# Editing a minibinder against a DUF5615 family PIN-like protein

The starting design is a 91-residue minibinder that rests a helix and a strand against its target, a DUF5615 family PIN-like protein from Cyanophyceae. All structures and binding effects here are computed, and none is measured.

Target sequence: MALLYADEQFPRLVSELLRTMGYNILTVQEANNDNLGIPDKDVLAFAIRDNRAVLTLNRRDFIRLHRANSEHFGIIVCTNDTDRQRMATRID

Starting binder: MEEFLEIIRIALRIMRRFKGEGEVIINPLPSVHSSIFANLSGEELLELLKKRGVEYKNLSPDAKLTVERDEETGAFIIRKNDPNVEFSLSQ

Structure prediction before any mutation:
């Protein structure tokens, strides 16, 4: 069974739904690591210590972290670049 | 082997919930049981995933799935681009 660690910006509703499907998923908030602006390197470091793959929306930062340290249990990047709902509600 | 494929299967299932692009970055080198994958090309891994049905069960028919090897680290980068992403939990 894969172990997952969702960073602070990963949608919590999605994490809860995945948990109801039977996945072992831990969030940064649940690990008491949700101090304001936890660095992405510390997110990855915790995941490695706890044998978890990272779930994130932050492609650029985690690709950089992977290039700096490739010894991890996986990084799953979900890109929300077709964020049409938010774009449709943009009013200035 | 099954642990490696399990992570990819779960990742694709998760990424189906998001419109657009998603990536799984996974390095086969830290594990002895992963040494079989160390000699696979990205194309060979993609064909293996297709044979196991991983791609179509977790993605829409319009999804594009590609696999590459990261030149610097040797990790597989498995990308999907699925314009029909939905927040649905039906299996």
């Amino acid at each position: 069974m894969a172990l997952l660690y969702a960073d602070e910006q990963f949608p919590r509703l999605v994490s809860e739904l995945l948990r109801t499907m039977g996945y072992n998923i831990l969030t940064v908030q649940e690990a008491n690591n949700d101090n304001l602006g936890i660095p992405d390197k510390d997110v990855l470091a915790f995941a490695i210590r706890d044998n978890r793959a990272v779930l994130t929306l932050n492609r650029r930062d985690f690709i950089r972290l992977h290039r700096a340290n490739s010894e991890h249990f996986g990084i799953i990047v979900c890109t929300n670049d077709t964020d049409r709902q938010r774009m449709a509600t943009r009013i200035d | 082997m099954e642990e490696f494929l399990e992570i990819i299967r779960i990742a694709l299932r998760i990424m189906r919930r998001f419109k657009g692009e998603g990536e799984v970055i996974i390095n086969p080198l830290p594990s002895v049981h992963s040494s079989i994958f160390a000699n696979l090309s990205g194309e060979e891994l993609l064909e293996l995933l297709k044979k196991r049905g991983v791609e179509y069960k977790n993605l829409s028919p319009d999804a594009k799935l590609t696999v590459e090897r990261d030149e610097e680290t040797g990790a597989f980068i498995i990308r999907k681009n699925d314009p029909n992403v939905e927040f649905s939990l039906s299996q």

The binder's first helix covers a hydrophobic patch that includes the target's Phe10, Val14, Leu18 and Leu55. Its first strand pairs, backbone to backbone, with the target's Ile75 and Val77. Nearby, binder carboxylates form salt bridges with the target's Arg59 and Arg67. Each round edits the best design so far and is compared with it.

## Round 1: Phenylalanine 18 to methionine

The binder's Phe18, in the first helix, packs against the target's Phe10, Pro11, Val14, Leu57 and Cys78. Does methionine do anything to predicted binding? Yes, it strengthens it, and the edit is kept.

Met18 retains these partners except Leu57, while the binder's Glu6 gains contacts with the target's Met1 and Ala2. A flexible hydrophobic chain may fit this patch more comfortably than a rigid ring.

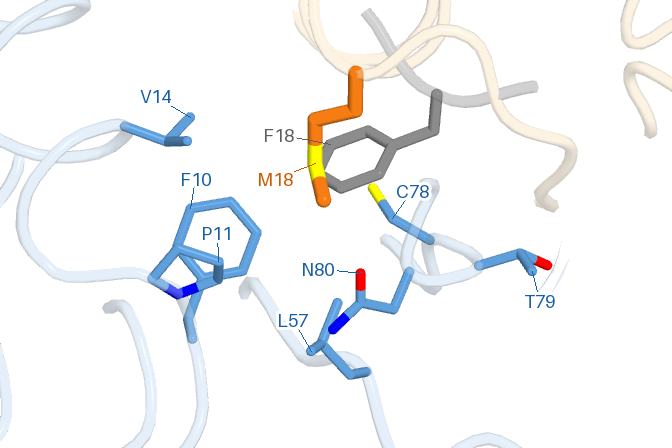
Phenylalanine 18 to methionine near the target's Phe10, Pro11, Val14 and Cys78, with the old side chain gray, the new one orange and target residues blue. The close-ups each come from a single predicted structure, whose polar contacts are dashed; the discussion ignores those that don't recur across predictions.

## Round 2: Threonine 73 to serine, asparagine 84 to aspartate

Both are binder loop residues. Thr73 hydrogen-bonds to the target's His66 and lies against it and Ser70; Asn84 has no lasting target contact. How should this variant rank in predicted binding? Far below the best design so far.

The binder shifts, Ser73 only grazes the target's His66 and Arg67, and Asp84 remains out of contact. Threonine's methyl group may help seat its hydroxyl, though the two edits are not separated.

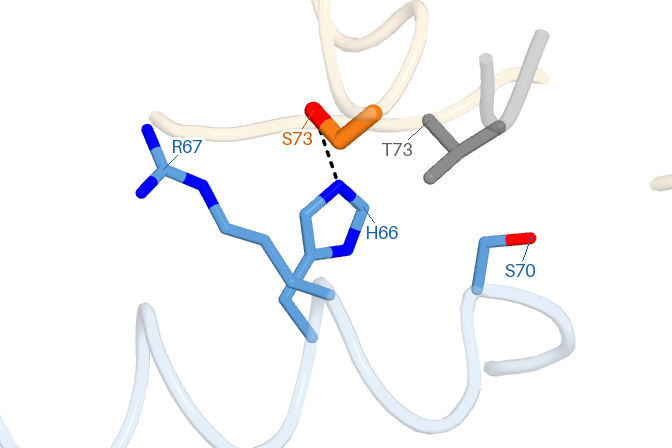
Threonine 73 to serine beside the target's His66, Arg67 and Ser70.

## Round 3: Glutamate 3 to methionine, isoleucine 14 to tyrosine

In the binder's first helix, Glu3 touches the target's Met1 and Ala2, and Ile14 sits against its Leu18 and Leu55. Is the pair a predicted improvement? No, it is a large step backward.

The model cannot place the binder with confidence. A bulky ring with a hydroxyl may be hard to bury between leucines, but either edit could be responsible.

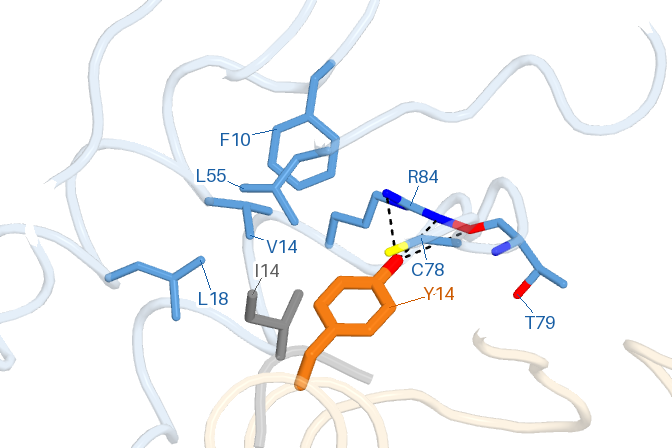
Isoleucine 14 to tyrosine near the target's Val14, Leu18 and Leu55.

## Round 4: Alanine 75 to lysine, proline 83 to glycine

The binder's Ala75, in the fourth strand, brushes the target's His66, and its loop residue Pro83 brushes the target's Arg84. Is this an upgrade or a downgrade for modelled binding? A steep downgrade.

No reliable binding position emerges, which such light contacts hardly explain. Lysine might be repelled by the target's nearby Arg67, or glycine might loosen the loop.

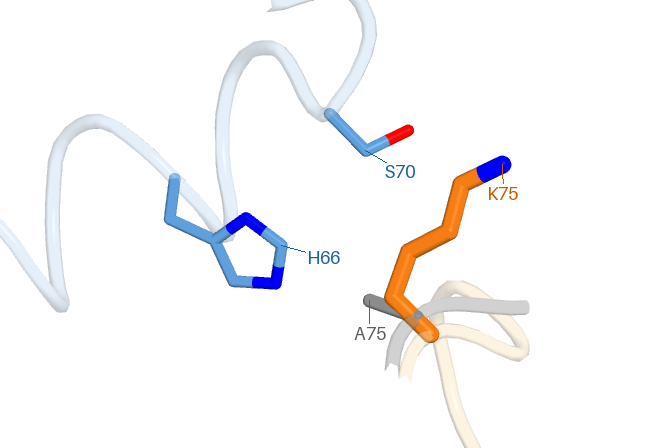
Alanine 75 to lysine beside the target's His66 and Ser70.

## Round 5: Isoleucine 7 to valine, isoleucine 26 to glutamine

From the binder's helix, Ile7 lightly touches the target's Ala2, Ala53, Phe73 and Ile76. From the first strand, Ile26 rests on the target's Gly74. Do these edits affect predicted binding? Yes, they weaken it greatly.

The binder's placement becomes uncertain. Glutamine may be too polar to cover the target's glycine, although its effect is not isolated.

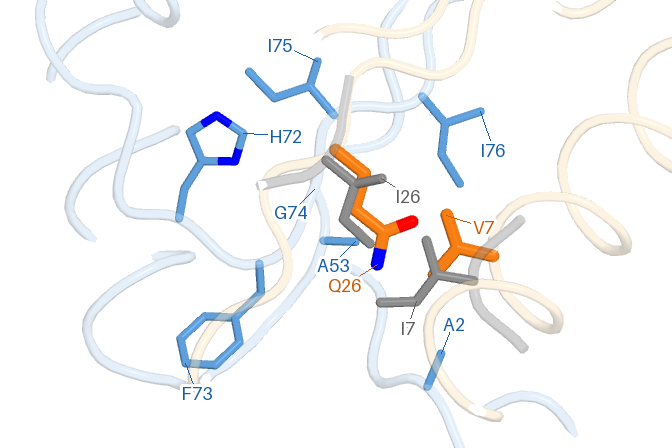
Isoleucine 7 to valine and isoleucine 26 to glutamine near the target's Ala2, Phe73, Gly74 and Ile76.

## Round 6: Threonine 73 to histidine

This edit alone replaces the binder threonine that meets the target's His66 and Ser70. Where does the variant rank in computed binding? Far below the best design so far.

His73 lies against the target's Arg67, with a backbone hydrogen bond to His66. The binder shifts, and its helix loses contacts with the target's Phe10, Leu55 and Ile76. Since smaller serine also accompanies a loss, the site seems to need threonine's particular shape.

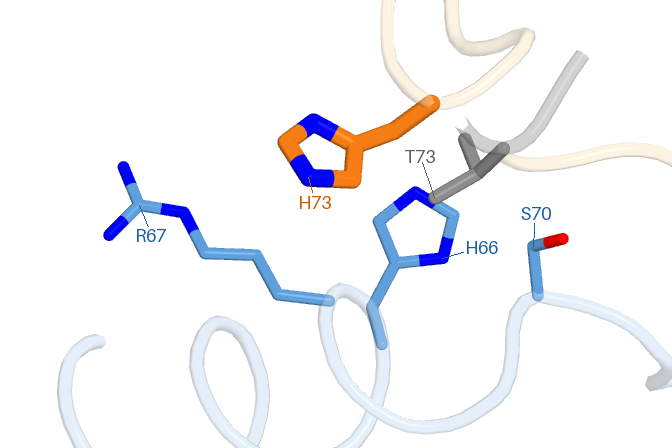
Threonine 73 to histidine beside the target's His66, Arg67 and Ser70.

## Round 7: Lysine 19 to leucine

The binder's Lys19, in the loop after the helix, just reaches the target's Asp81. Does leucine improve predicted binding? No, it is a major setback.

The model finds no convincing arrangement of the complex. Lost attraction to the aspartate may contribute, but so faint a contact does not explain the size of the effect.

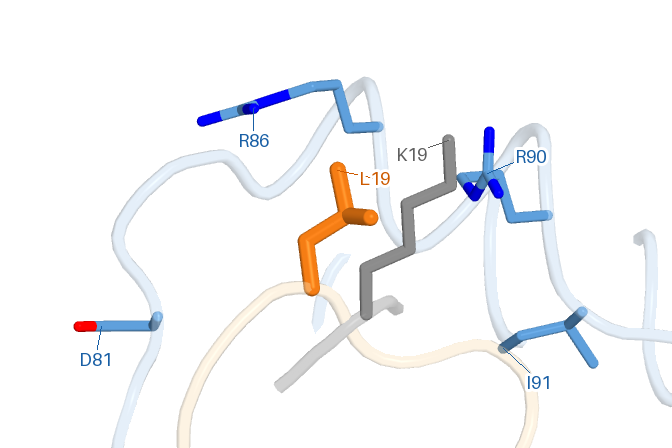
Lysine 19 to leucine near the target's Asp81, Arg86 and Arg90.

## Round 8: Arginine 13 to proline, threonine 73 to asparagine

The binder's helical Arg13 hydrogen-bonds to the target's Tyr23, as its Thr73 does to the target's His66. For predicted binding, is this pair an upgrade or a downgrade? A severe downgrade.

The complex cannot be modelled confidently. Proline tends to break helices, and asparagine lacks threonine's compact branch, so either could do the damage.

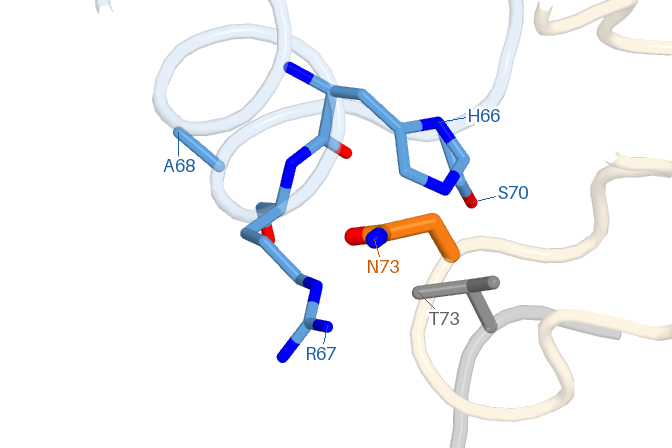
Threonine 73 to asparagine near the target's His66, Arg67 and Ser70, with the variant laid onto the earlier design's pose.

## Round 9: Isoleucine 10 to threonine

The binder's Ile10, in the helix, leans on the target's Tyr23. Does threonine change modelled binding at all? Yes, it strengthens it, and the edit joins Met18.

Thr10 touches both Tyr23 and Ala2 of the target, although a few contacts elsewhere lapse. A smaller, partly polar side chain may suit this edge of the hydrophobic patch.

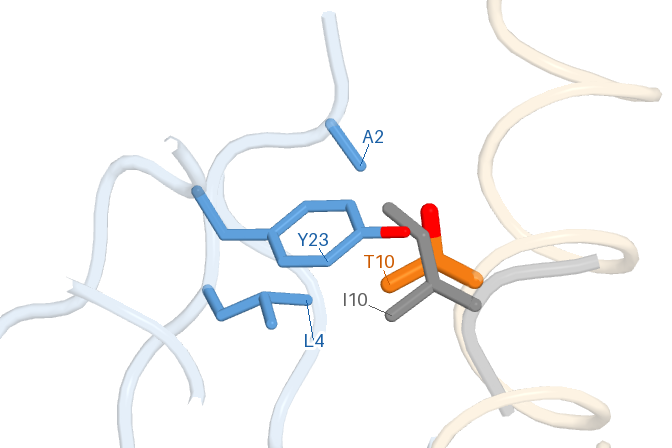
Isoleucine 10 to threonine beside the target's Ala2, Leu4 and Tyr23.

## Round 10: Alanine 11 to arginine

The binder's Ala11 sits where the helix meets the target's Ile76. How does the arginine variant rank in predicted binding? Far below the best design so far.

No dependable pose is found. The likely reason is that a long, charged side chain cannot fit a close hydrophobic contact filled by a methyl group.

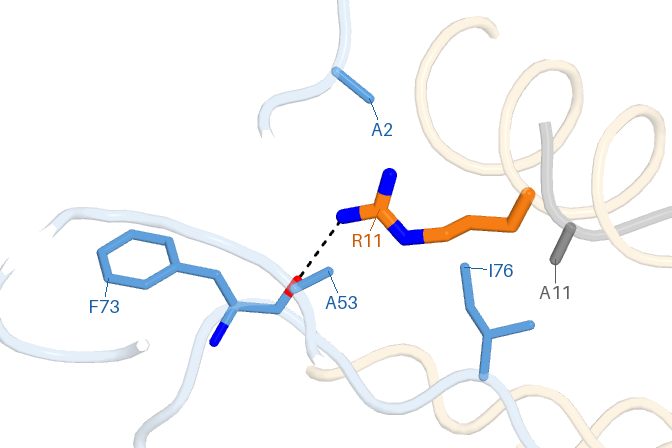
Alanine 11 to arginine near the target's Ala53, Phe73 and Ile76.

## Round 11: Isoleucine 7 to methionine, glycine 22 to methionine

The binder's Ile7 skims the target surface around Ile76, and Gly22, in the first strand, skims the target's Val77, Cys78 and Thr79. Are two methionines a predicted improvement? No, they are a long step backward.

Met7 packs against the target's Ile76 and Met22 against its Cys78, but the binder moves, and its strand loses packing with the target's Gly74 and Val77. The added bulk of either may pry the surfaces apart.

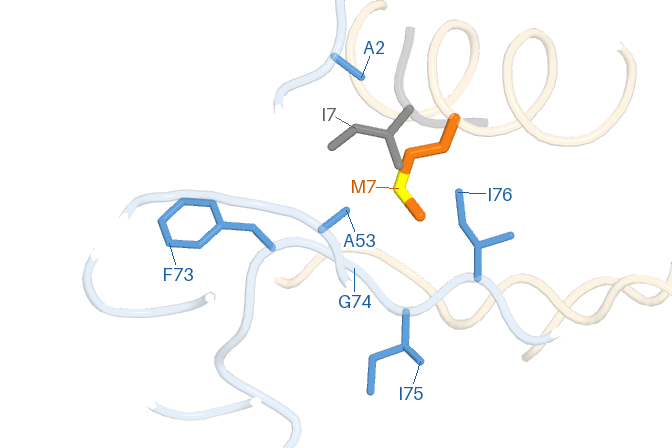
Isoleucine 7 to methionine near the target's Ala2, Phe73 and Ile76.

## Round 12: Glutamate 21 to lysine

The binder's loop residue Glu21 shares a backbone hydrogen bond with the target's Thr79. Is reversing its charge an upgrade or a downgrade in computed binding? Neither; it is a sideways move, and glutamate stays.

Lys21 makes the same bond, which probably explains why the side chain matters little.

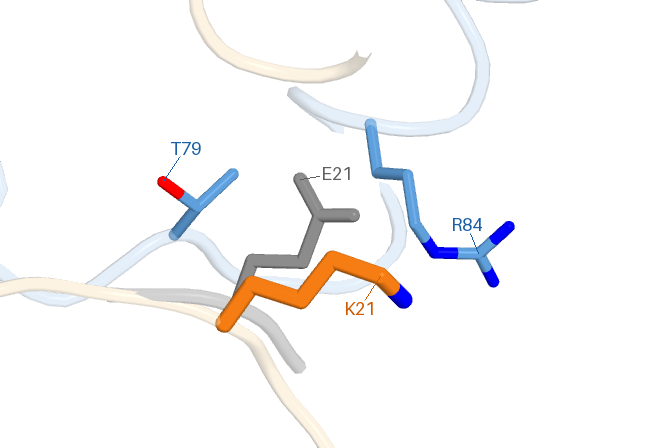
Glutamate 21 to lysine beside the target's Thr79 and Arg84.

## Round 13: Glutamate 23 to asparagine, leucine 29 to phenylalanine

The binder's Glu23, in the first strand, forms a salt bridge with the target's Arg59 and a backbone bond with its Val77. The binder's loop residue Leu29 touches the target's Glu71. Do the edits alter predicted binding? Yes, they weaken it sharply.

Phe29 retains its partner, and Asn23 keeps the backbone bond but loses the salt bridge. The missing charge is a plausible cause, though not an isolated one.

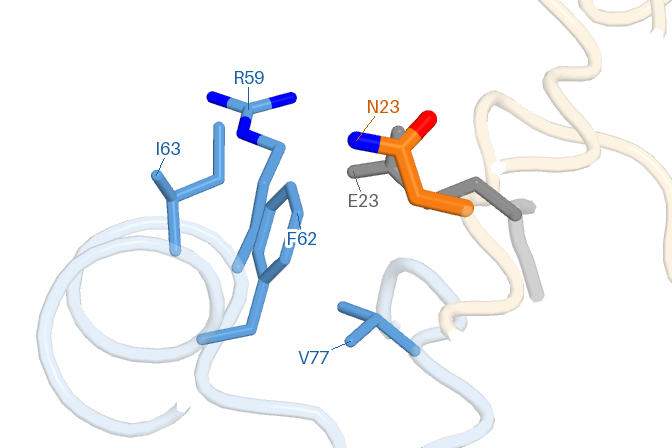
Glutamate 23 to asparagine near the target's Arg59, Ile63 and Val77.

## Round 14: Glutamate 23 to proline, valine 85 to isoleucine

The binder's Glu23 again starts out paired with the target's Arg59 and Val77, while Val85, in a loop, makes no consistent contact. Where does this variant rank in modelled binding? Far below the best design so far.

The binder shifts, and Ile85 still has no partner. Pro23 loses both the salt bridge and the backbone bond. Having no amide hydrogen, proline probably disrupts the strand pairing.

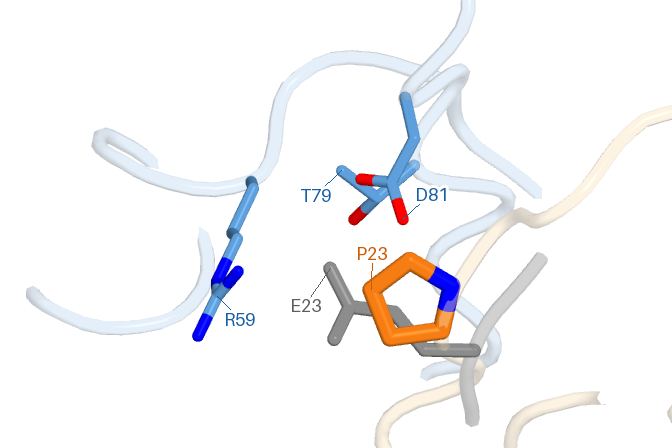
Glutamate 23 to proline near the target's Arg59, Thr79 and Asp81, with the old binder laid onto the new pose.

## Round 15: Isoleucine 7 to alanine, threonine 10 to methionine

In the binder's helix, Ile7 grazes the target's Ala2, Ala53, Phe73 and Ile76, and Thr10 meets its Ala2 and Tyr23. Is this a predicted improvement? No, it falls far behind.

The binder has no clear placement. Methionine may crowd a site where threonine outperforms isoleucine, or alanine may leave a gap.

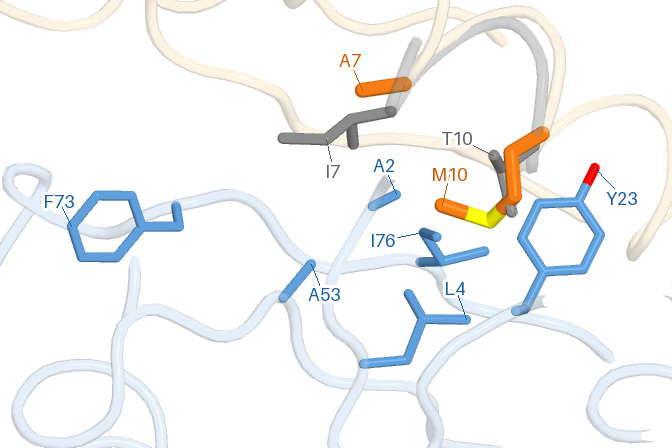
Threonine 10 to methionine and isoleucine 7 to alanine near the target's Ala2, Tyr23 and Ile76.

## Round 16: Glycine 20 to serine, valine 24 to isoleucine

The binder's loop residue Gly20 brushes the target's Thr79, and Val24, in the first strand, brushes its Ile75 and Ile76. For predicted binding, is the pair an upgrade or a downgrade? An upgrade, and both edits are carried forward.

Ser20 lightly touches the target's Cys78 and Thr79, and Ile24 its Ile75. The binder's Met18 regains the target's Pro11, and its Asn27 again bonds to the target's Ser70 backbone. The edits may steady the loop and strand, but neither can be credited alone.

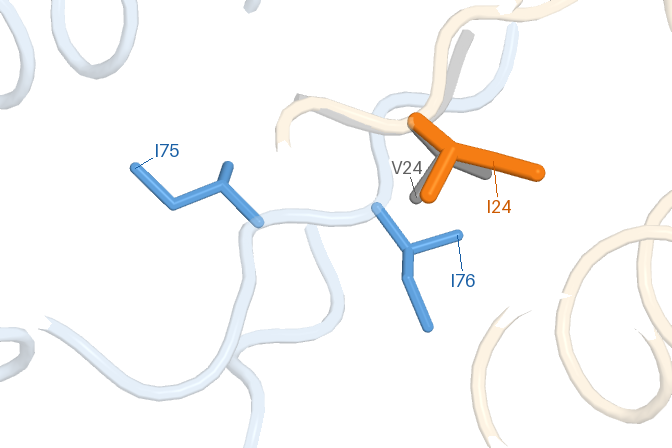
Valine 24 to isoleucine beside the target's Ile75 and Ile76.

## Round 17: Glutamate 21 to asparagine

The binder's Glu21 now makes an additional backbone hydrogen bond to the target's Thr79. Does asparagine do anything to predicted binding? Not really; it is neutral and is not kept.

Asn21 preserves the backbone-to-backbone bond and drops the other. As with lysine, the main chain appears to do the work.

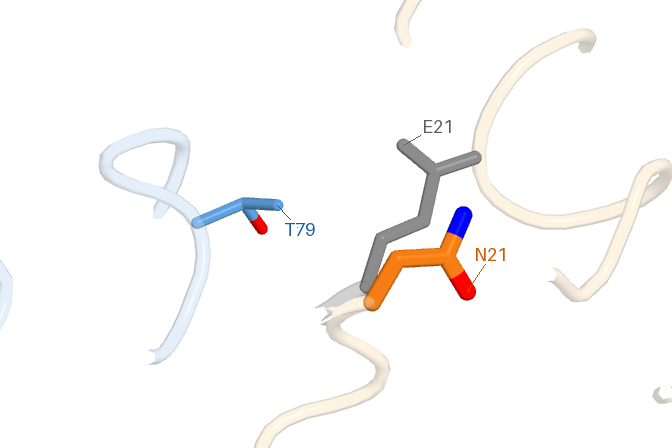
Glutamate 21 to asparagine beside the target's Thr79.

## Round 18: Isoleucine 7 to threonine, serine 90 to lysine

The binder's Ile7 still only skims the target's Ala2, Ala53, Phe73 and Ile76, and Ser90, in its tail, has no regular partner. How does this variant rank in computed binding? Level with the best design so far, which stays unchanged.

Thr7 skims the same residues except Ile76, and Lys90 finds no partner. This tolerance suggests that the earlier losses involving position 7 may owe much to the accompanying edits.

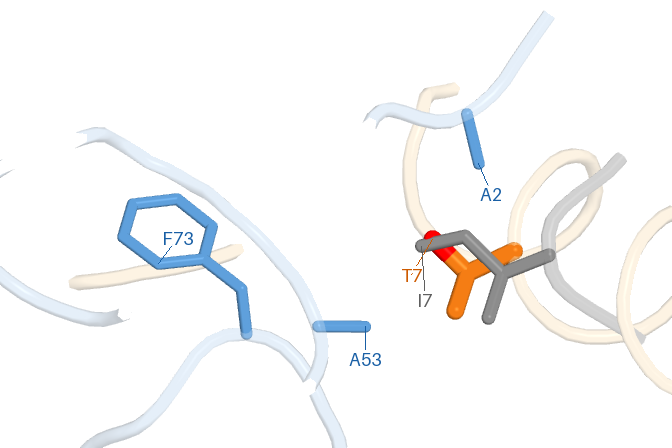
Isoleucine 7 to threonine near the target's Ala2, Ala53 and Phe73.

## The final design and what the target wants

The best design overall comes from round 16 and carries Thr10, Met18, Ser20 and Ile24. It is predicted to bind far better than the start, with a confidently modelled interface.

Final binder: MEEFLEIIRTALRIMRRMKSEGEIIINPLPSVHSSIFANLSGEELLELLKKRGVEYKNLSPDAKLTVERDEETGAFIIRKNDPNVEFSLSQ

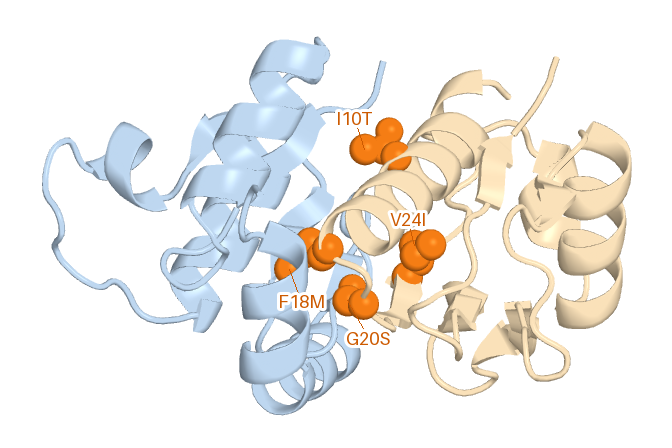
The final complex, with the target pale blue, the binder pale orange and the side chains that differ from the start as orange spheres.

Along the binder's helix, the predictions favor a close fit: threonine at 10 beside the target's Tyr23, small alanine at 11 against its Ile76, aliphatic isoleucine at 14 between its leucines, and flexible methionine at 18 on its Phe10 patch.

They also favor an intact strand pairing, with binder Glu23 facing the target's Arg59 and binder Ile25 and Ile26 supplying hydrophobic packing. Ser20 and Ile24 help as a pair. In the binder's loops, the favored design keeps Lys19 and sets Thr73 against the target's His66, with Asp70 and Glu72 neutralizing the target's Arg67.

Position 21 accepts varied polar side chains, and position 7 appears to tolerate threonine. The predictions argue against bulk at the tight contacts, proline in the helix or paired strand, and replacing Glu23 or Thr73, although several of these warnings rest on paired edits.